How do you get a small helical protein to cover exposed hydrophobic side chains when they sit among charged ones? That is the problem at this site on a DUF5071 domain-containing protein from Paenibacillus, where methionine, leucine and aromatic rings share a surface with carboxylates and basic groups. Burying nonpolar surface generally helps, but taking water from a charge is costly unless a partner replaces it.

The target sequence is: MVRSQDFIPRHKSDFNNINQLKRLEKEQIRPIIAELFTWLKDSNWPISSEIRNILFQFDMDLVPDLKKILKSDDSNWKYFILEDFCRYLPNNVIGEIALELEELSMHPSLDDKMEEVDRIAGEILESLNNG

The starting design, an 82-residue minibinder, is: MTEEEFEAELERAKEKLKRLRKLMLAKLAKMEEEGASEEDAEELRTMARNYRDLKLAARNGIPVDAEEVEELAERVERFAAR

Computed backbone of the complex, before any changes:
């Protein structure tokens, strides 16, 4: 039996493992969602777009990891997750992380403000309220 | 350029960017406390985006143009003095 953990990317250009992941069923990817999110810490990494495409297959399964990232101290990771990933998620998923988005918008750290995390979180919340 | 020279230049860029980050955060804290004009807020945003691009290039081992770092440094230092 092929285990999805064997195909977690090993470096920022590991397209071989990406190609293996693309052959797996959704159920096989589900256990490694958290590990895949770590490859979204920098959207400039060559594999990041492919990782986003894989993760866009999921809706509610993303919520626990999104909450963990948005509560973290990694302002660059939060910036990339909000700007390049969360903006494209459906409203039902965004609704489940609305409290975390509100906290980022209203009580940002200075590092978060410098990365515009508060502004982007507010824009996403505004879009949710208008939809 | 030798591998050694490239690594030295990259480390110099990283150190200067660390100093610029400290200056921008200190100014941001002051602006939060005292209030800021829209012009000052926009200027900080522009510098912060440029800083992020250079920081991430340096972290990824991509050559960072020393002239670009110097231009940002001059801009940040002028802004911090205002």
């Amino acid at each position: 039996m092929v285990r999805s953990q064997d195909f977690i990317p090993r470096h920022k250009s590991d397209f071989n493992n990406i190609n293996q992941l693309k052959r797996l069923e959704k159920e096989q990817i589900r256990p490694i969602i958290a590990e895949l999110f770590t490859w979204l810490k920098d959207s400039n990494w060559p594999i990041s777009s492919e990782i986003r495409n894989i993760l866009f297959q999921f809706d509610m399964d993303l919520v626990p990891d999104l909450k963990k990232i948005l509560k973290s101290d990694d302002s660059n990771w939060k910036y990339f997750i909000l700007e390049d990933f969360c903006r494209y998620l459906p409203n039902n998923v965004i609704g489940e992380i609305a409290l975390e988005l509100e906290e980022l918008s209203m009580h940002p750290s200075l590092d978060d403000k410098m990365e515009e995390v508060d502004r982007i979180a507010g824009e996403i919340l505004e879009s949710l309220n208008n939809g | 350029m030798t591998e050694e020279e490239f690594e030295a230049e990259l480390e110099r860029a990283k150190e200067k960017l660390k100093r610029l980050r400290k200056l921008m955060l200190a100014k941001l804290a002051k602006m939060e406390e005292e209030g800021a004009s829209e012009e000052d807020a926009e200027e900080l945003r522009t510098m912060a985006r440029n800083y992020r691009d250079l920081k991430l290039a340096a972290r990824n081992g991509i050559p960072v143009d020393a002239e670009e770092v110097e231009e940002l440094a001059e801009r940040v230092e002028r802004f911090a003095a205002r």

All structures here are computed, so read every effect on binding as a prediction rather than a measurement.

At the start, binder helix 1 lies against target L110, D111, K113 and M114, while helix 2 runs from target M114, E115 and E116 toward Y79, F80 and W45. Mutations are always in the binder, and I label target residues as such. Each variant is compared with the parent sequence, meaning the best design so far.

R21K with A57K scores above the starting design. On helix 1, K21 keeps the arginine's salt bridge to target D111 and adds packing against target M114. Position 57 makes no steady target contact either way, so K21 is the more visible candidate, though neither mutation is isolated. Both carry forward.

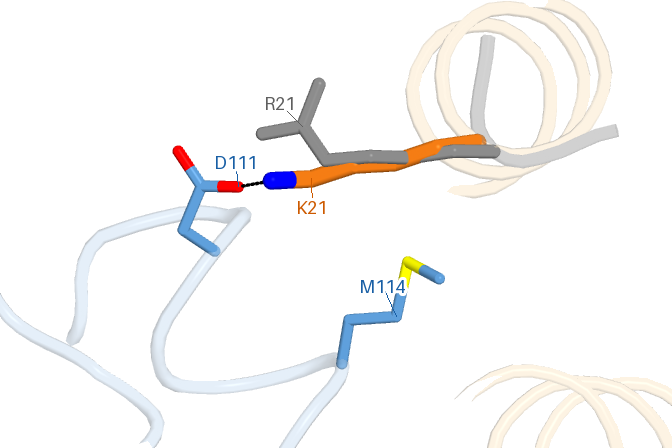
R21K beside target D111 and M114, with the old side chain gray, the new one orange and target residues blue. Dashes in these pictures mark polar contacts in a single prediction; the text goes by what most predictions agree on, which may be fewer bonds.

L28M with R52M is predicted to be severely damaging. In the parent, L28 rests against target L110 and K113, while R52 packs and hydrogen-bonds with target Y79 and pairs with target E115. Methionine cannot replace that polar chemistry, which may be why the variant has no reliable placement.

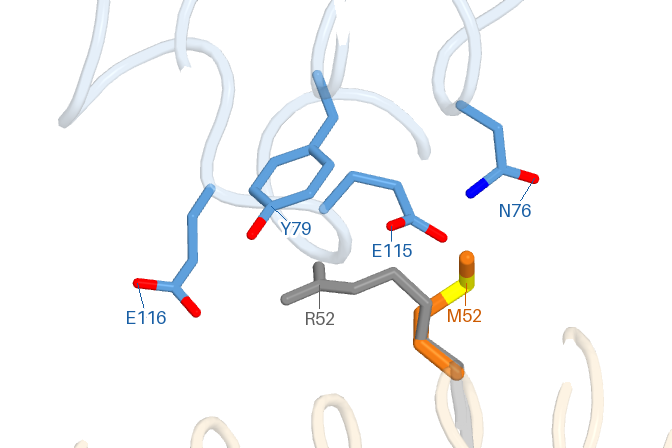
R52M near target N76, Y79, E115 and E116, with the variant laid onto the parent's pose.

K16V, Y51F and N60D together come out ahead in the prediction and enter the parent sequence. Position 16 has no steady target contact, and F51 meets target M114 as the tyrosine did. D60 keeps a hydrogen bond to target W45, loses those to target K12 and D42, and puts like charge beside D42. Binder A29 gains contact with target L110, but K21 leaves target M114 and K55 loses its bridge to target E115. These contacts don't readily explain the gain.

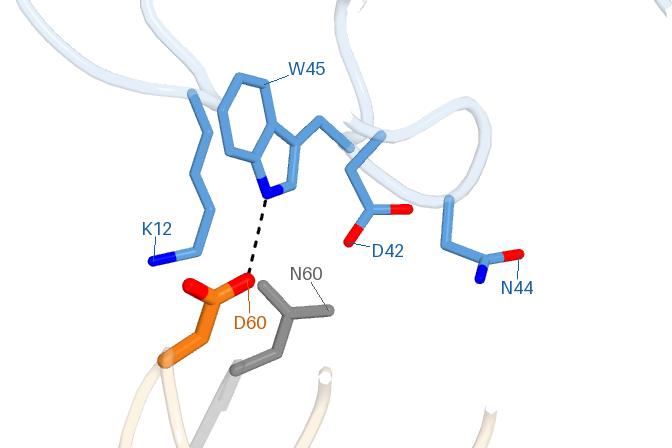
N60D among target K12, D42, N44 and W45.

Predicted binding is far weaker with L25V, E32D and R52H, and the binder cannot be placed with confidence. L25 had covered target L110, D111 and M114, while E32 and R52 had bridged to target K113 and E115. All the replacements are shorter, and histidine is mostly neutral, so lost reach and charge are plausible causes.

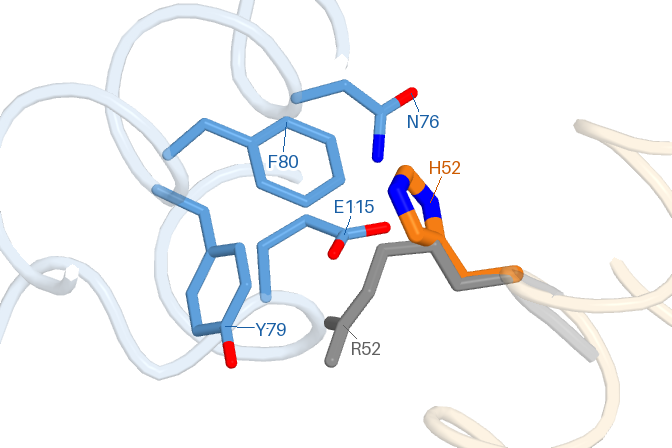
R52H superimposed on the parent's pose, with target N76, Y79, F80 and E115.

The variant R49Y, F51M, L56P scores far below the parent. No dependable complex emerges. The original residues supplied a salt bridge to target E116 and packing against target M114 and F80, respectively. Proline may also distort helix 2, since it lacks the backbone NH used in helical hydrogen bonding.

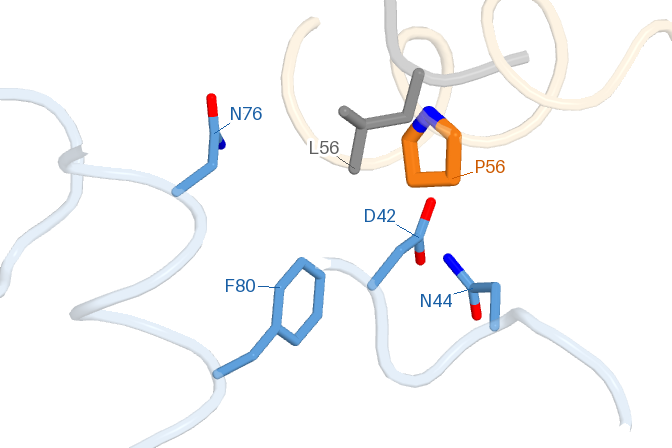
L56P with target D42, N44, N76 and F80.

L25M plus L56E comes out far behind in the prediction, with its binding geometry uncertain. Methionine changes the shape presented to target L110, D111 and M114. Glutamate puts a charge where leucine met target F80, which looks the harsher change, although this pair cannot establish that.

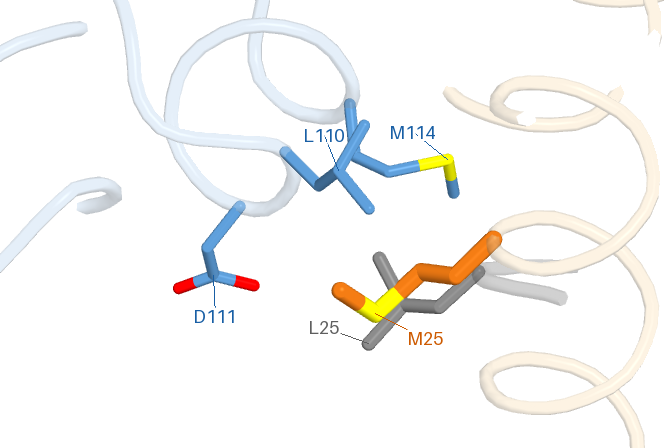
L25M with target L110, D111 and M114.

Combining L25V, R59W and D60K makes predicted binding much weaker. V25 keeps the leucine's partners. W59 trades a salt bridge to target D42 for packing against target D42, N76 and F80 and a backbone hydrogen bond with target N44. K60 leaves target W45 for F80 and a bridge to D84. However, the binder shifts, and L28 and A29 lose packing, so new contacts in one region may come at another's expense.

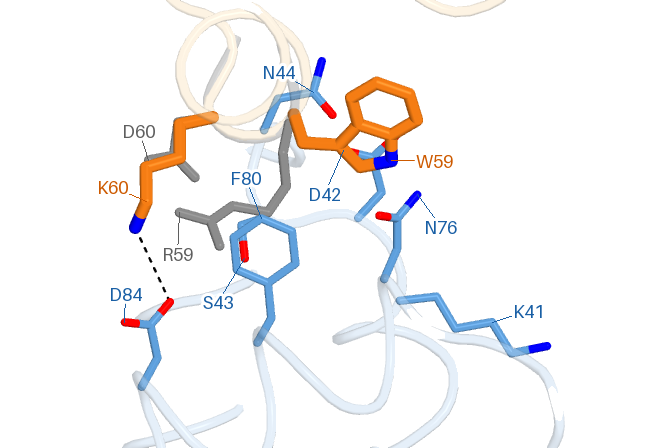
R59W and D60K near target D42, N44, N76, F80 and D84, with the old binder laid onto the new pose.

L28M, R52T and L56Y are predicted to be highly damaging as a set, and leave no trustworthy pose to inspect. Threonine probably cannot span the distance to target Y79 and E115 as arginine did, and tyrosine needs more room than leucine beside target F80. L28M has appeared only alongside an R52 mutation, so its own effect is unknown.

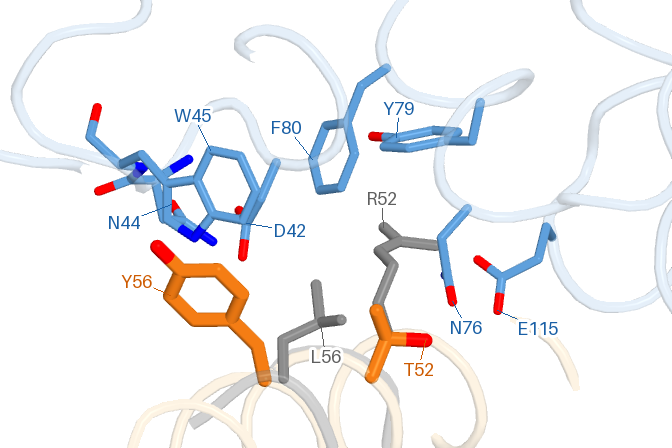
L56Y and R52T overlaid on the parent's pose, near target D42, N76, Y79, F80 and E115.

With A29M, R49N and F51M, the design scores far below the parent. M29 still meets target L110, but N49 loses the bridge to target E116 and M51 loses contact with target M114. Binder R52 also drops its hydrogen bond to target Y79. Binder R45 takes over the pairing with target E116, apparently without making up the losses.

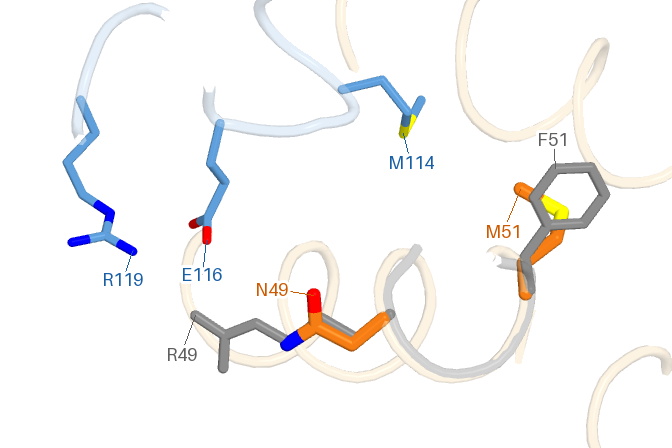
R49N and F51M with target M114, E116 and R119.

The prediction puts E32Y, A48I and R49K far behind. Y32 lies against target K113 without the former salt bridge, while I48 makes fuller contact with target M114 than alanine did. K49 retains the positive charge yet has no steady partner, which suggests that arginine's reach or geometry matters. Again, R45 picks up target E116 and R52 loses its hydrogen bond.

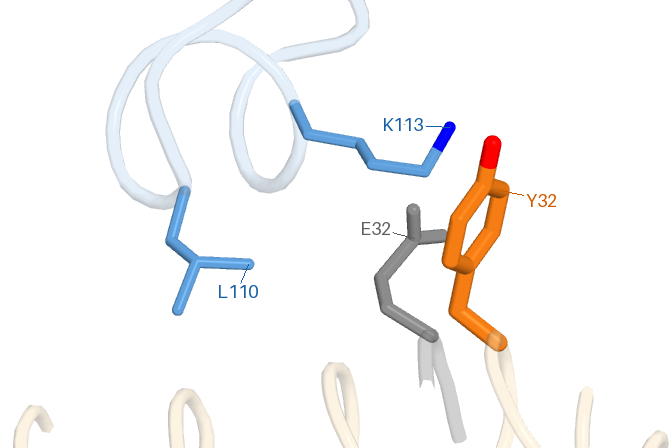
E32Y beside target L110 and K113.

R52T with D60H gives much weaker predicted binding. T52 leaves target Y79 and E115 for the backbone of target M114 and contact with E116. H60 loses the hydrogen bond to target W45 and only grazes Y79. The binder moves and L25 and L28 shed packing, consistent with the original polar contacts helping to position it.

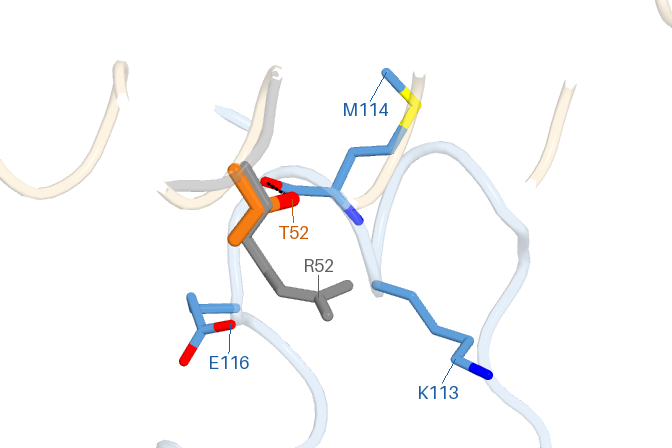
R52T near target K113, M114 and E116, with the old binder superimposed on the new pose.

R45L and R49Q together score far below the parent. Both arginines had contacted target E116, whereas L45 just brushes target L110 and Q49 has no steady partner. The pose shifts, costing L28 and A29 packing. Removing R49 should ease repulsion from target R119, but any such benefit appears to be outweighed.

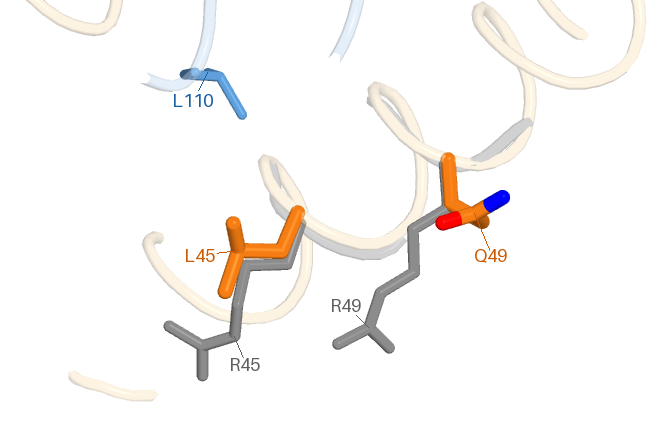
R49Q and R45L with target L110, the old binder overlaid on the new pose.

F51H, K55W and I62D are predicted to be advantageous, and all join the parent sequence. H51 gives up contact with target M114, and W55 only skims target N76, as the lysine did. In the binder loop, D62 forms a salt bridge to target K12 where isoleucine had no steady contact. Elsewhere, K21 bridges to target E115 and L44 and A48 close against target M114, while R52 loses its hydrogen bond and R59 its salt bridge. The loop's new charge pair is an attractive explanation, but it isn't tested alone.

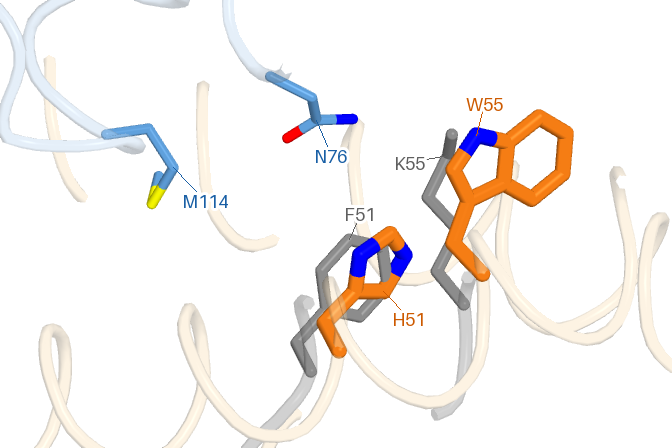
K55W and F51H with target N76 and M114.

E32Y with D62V comes out behind this new parent in the prediction. Y32 keeps packing against target K113 but cannot pair with its charge, and V62 loses the bridge to target K12. Binder R59 regains its bridge to target D42, while D60 loses packing with target W45. I would infer that at least one of these target lysines benefits from an acidic partner.

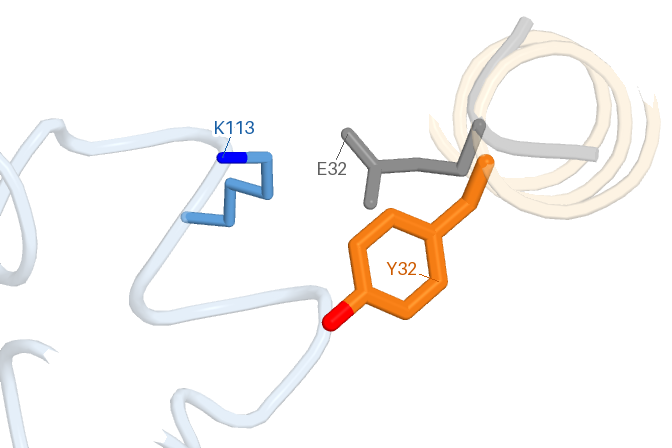
E32Y next to target K113.

For K21I plus L56N, predicted binding is much weaker. I21 loses the bridge to target E115 and scarcely reaches target M114. L56 had nestled against target D42, N76 and F80; asparagine hydrogen-bonds to D42 and N76 but leaves the aromatic ring. Such bonds may gain little, since water can already satisfy these groups.

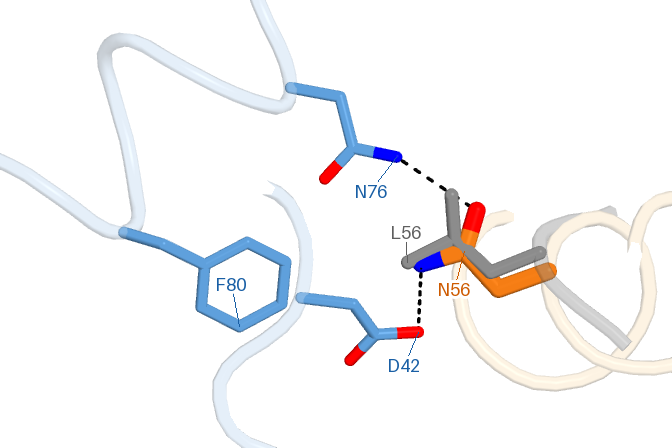
L56N among target D42, N76 and F80.

A48G with L56D scores far below the parent. Glycine removes the methyl group that met target M114. D56 hydrogen-bonds to target N76, but loses target F80 and sets a carboxylate against target D42. Lost nonpolar contact combined with charge repulsion is a reasonable interpretation.

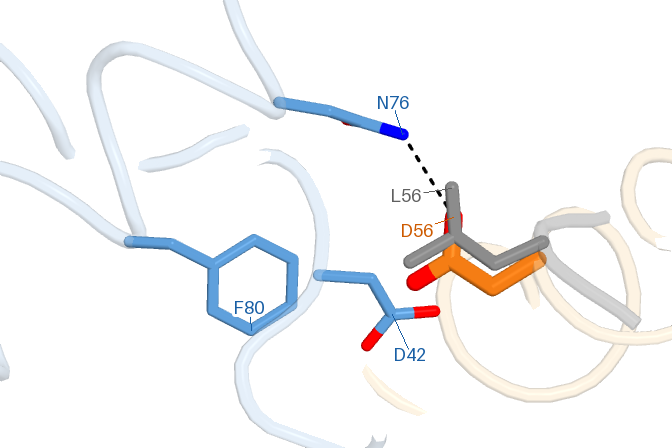
L56D among target D42, N76 and F80.

K21N, L25V and L44Y together are predicted to be very damaging, and the bound arrangement is unresolved. Asparagine removes the charge facing target E115, valine shortens the side chain over target L110, D111 and M114, and tyrosine adds bulk beside M114. Any of these could contribute.

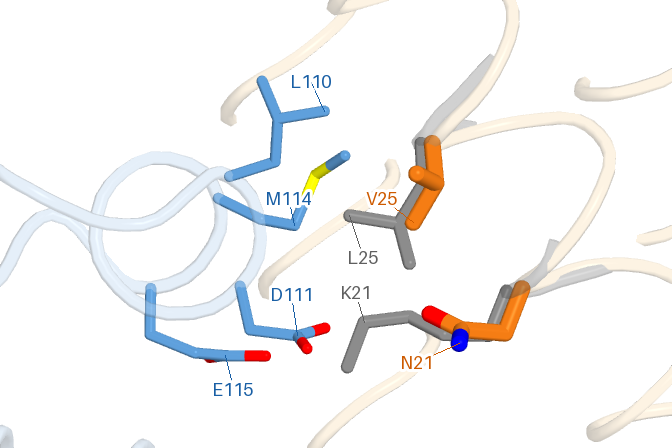
L25V and K21N placed on the parent's pose, with target L110, D111, M114 and E115.

The variant M24Q, R49T, R59I falls far behind in the prediction and yields no convincing complex. Glutamine makes a contact with target M114 more polar, and threonine cannot form the salt bridge to target E116. R59 had only glancing contact with target D42 and W45, making it a less obvious suspect.

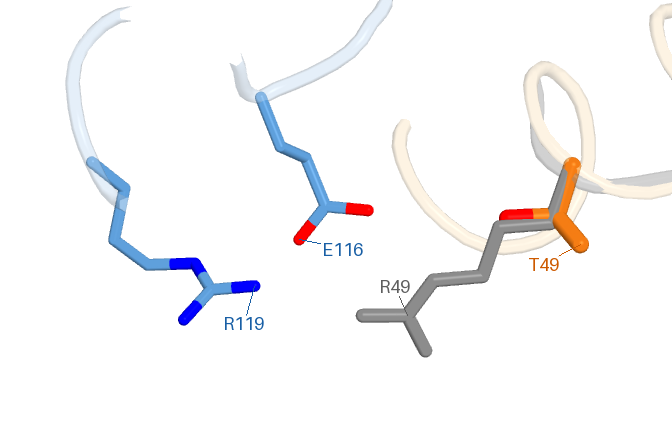
R49T laid onto the parent's pose, near target E116 and R119.

M24I with A48G is predicted to be tolerated, scoring about level with the parent, which stays unchanged. I24 still rests against target M114, while G48 hardly reaches it. Binder H51 gains contact with that methionine as L44 loses it, and K21 loses its bridge to target E115. Since A48G is tolerable here, L56D looks like the main liability in their earlier pairing.

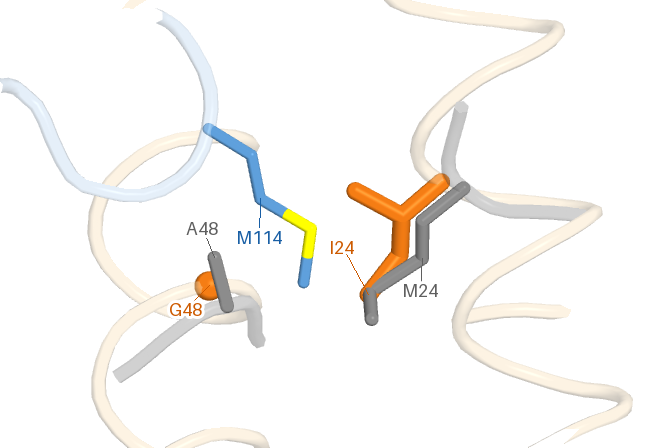
M24I and A48G around target M114.

The best design overall carries K16V, R21K, Y51H (by way of phenylalanine), K55W, A57K, N60D and I62D. It scores far above the start, and its interface is predicted with confidence.

Its sequence is: MTEEEFEAELERAKEVLKRLKKLMLAKLAKMEEEGASEEDAEELRTMARNHRDLWLKARDGDPVDAEEVEELAERVERFAAR

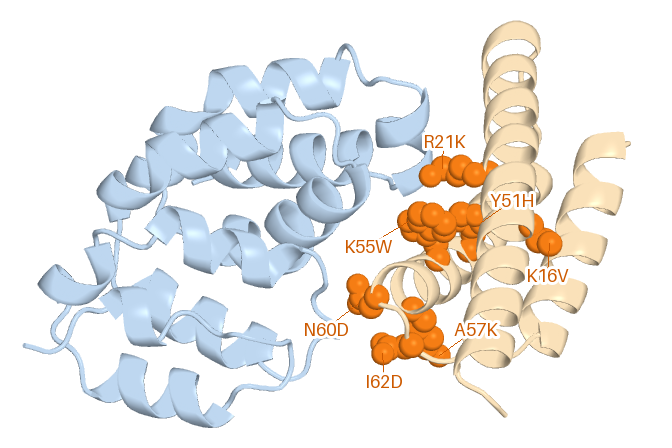
The final complex, with the target pale blue, the binder pale orange and side chains that differ from the start as orange spheres.

For your own designs, the predictions favor a nonpolar face over target L110 and M114, built from binder L25 and L28 with M24, A29, L44 and A48 around them. Positions 24 and 48 have some latitude, accepting isoleucine and glycine together. They also favor leucine at 56 against target F80: every variant with an acid, asparagine, proline or tyrosine there falls far behind, though always with other mutations present.

Around that packing, the favored pattern is arginine at 49 and 52 for target E116 and E115, with R52 also lying against target Y79, and acids at 32 and 62 for target K113 and K12. K21 offers another charge partner for target E115, and position 60 supplies a hydrogen-bond acceptor for target W45. The predictions argue against shortening or neutralizing R49 and R52, making position 56 polar, or accepting new contacts that pull helix 1 from its hydrophobic patch.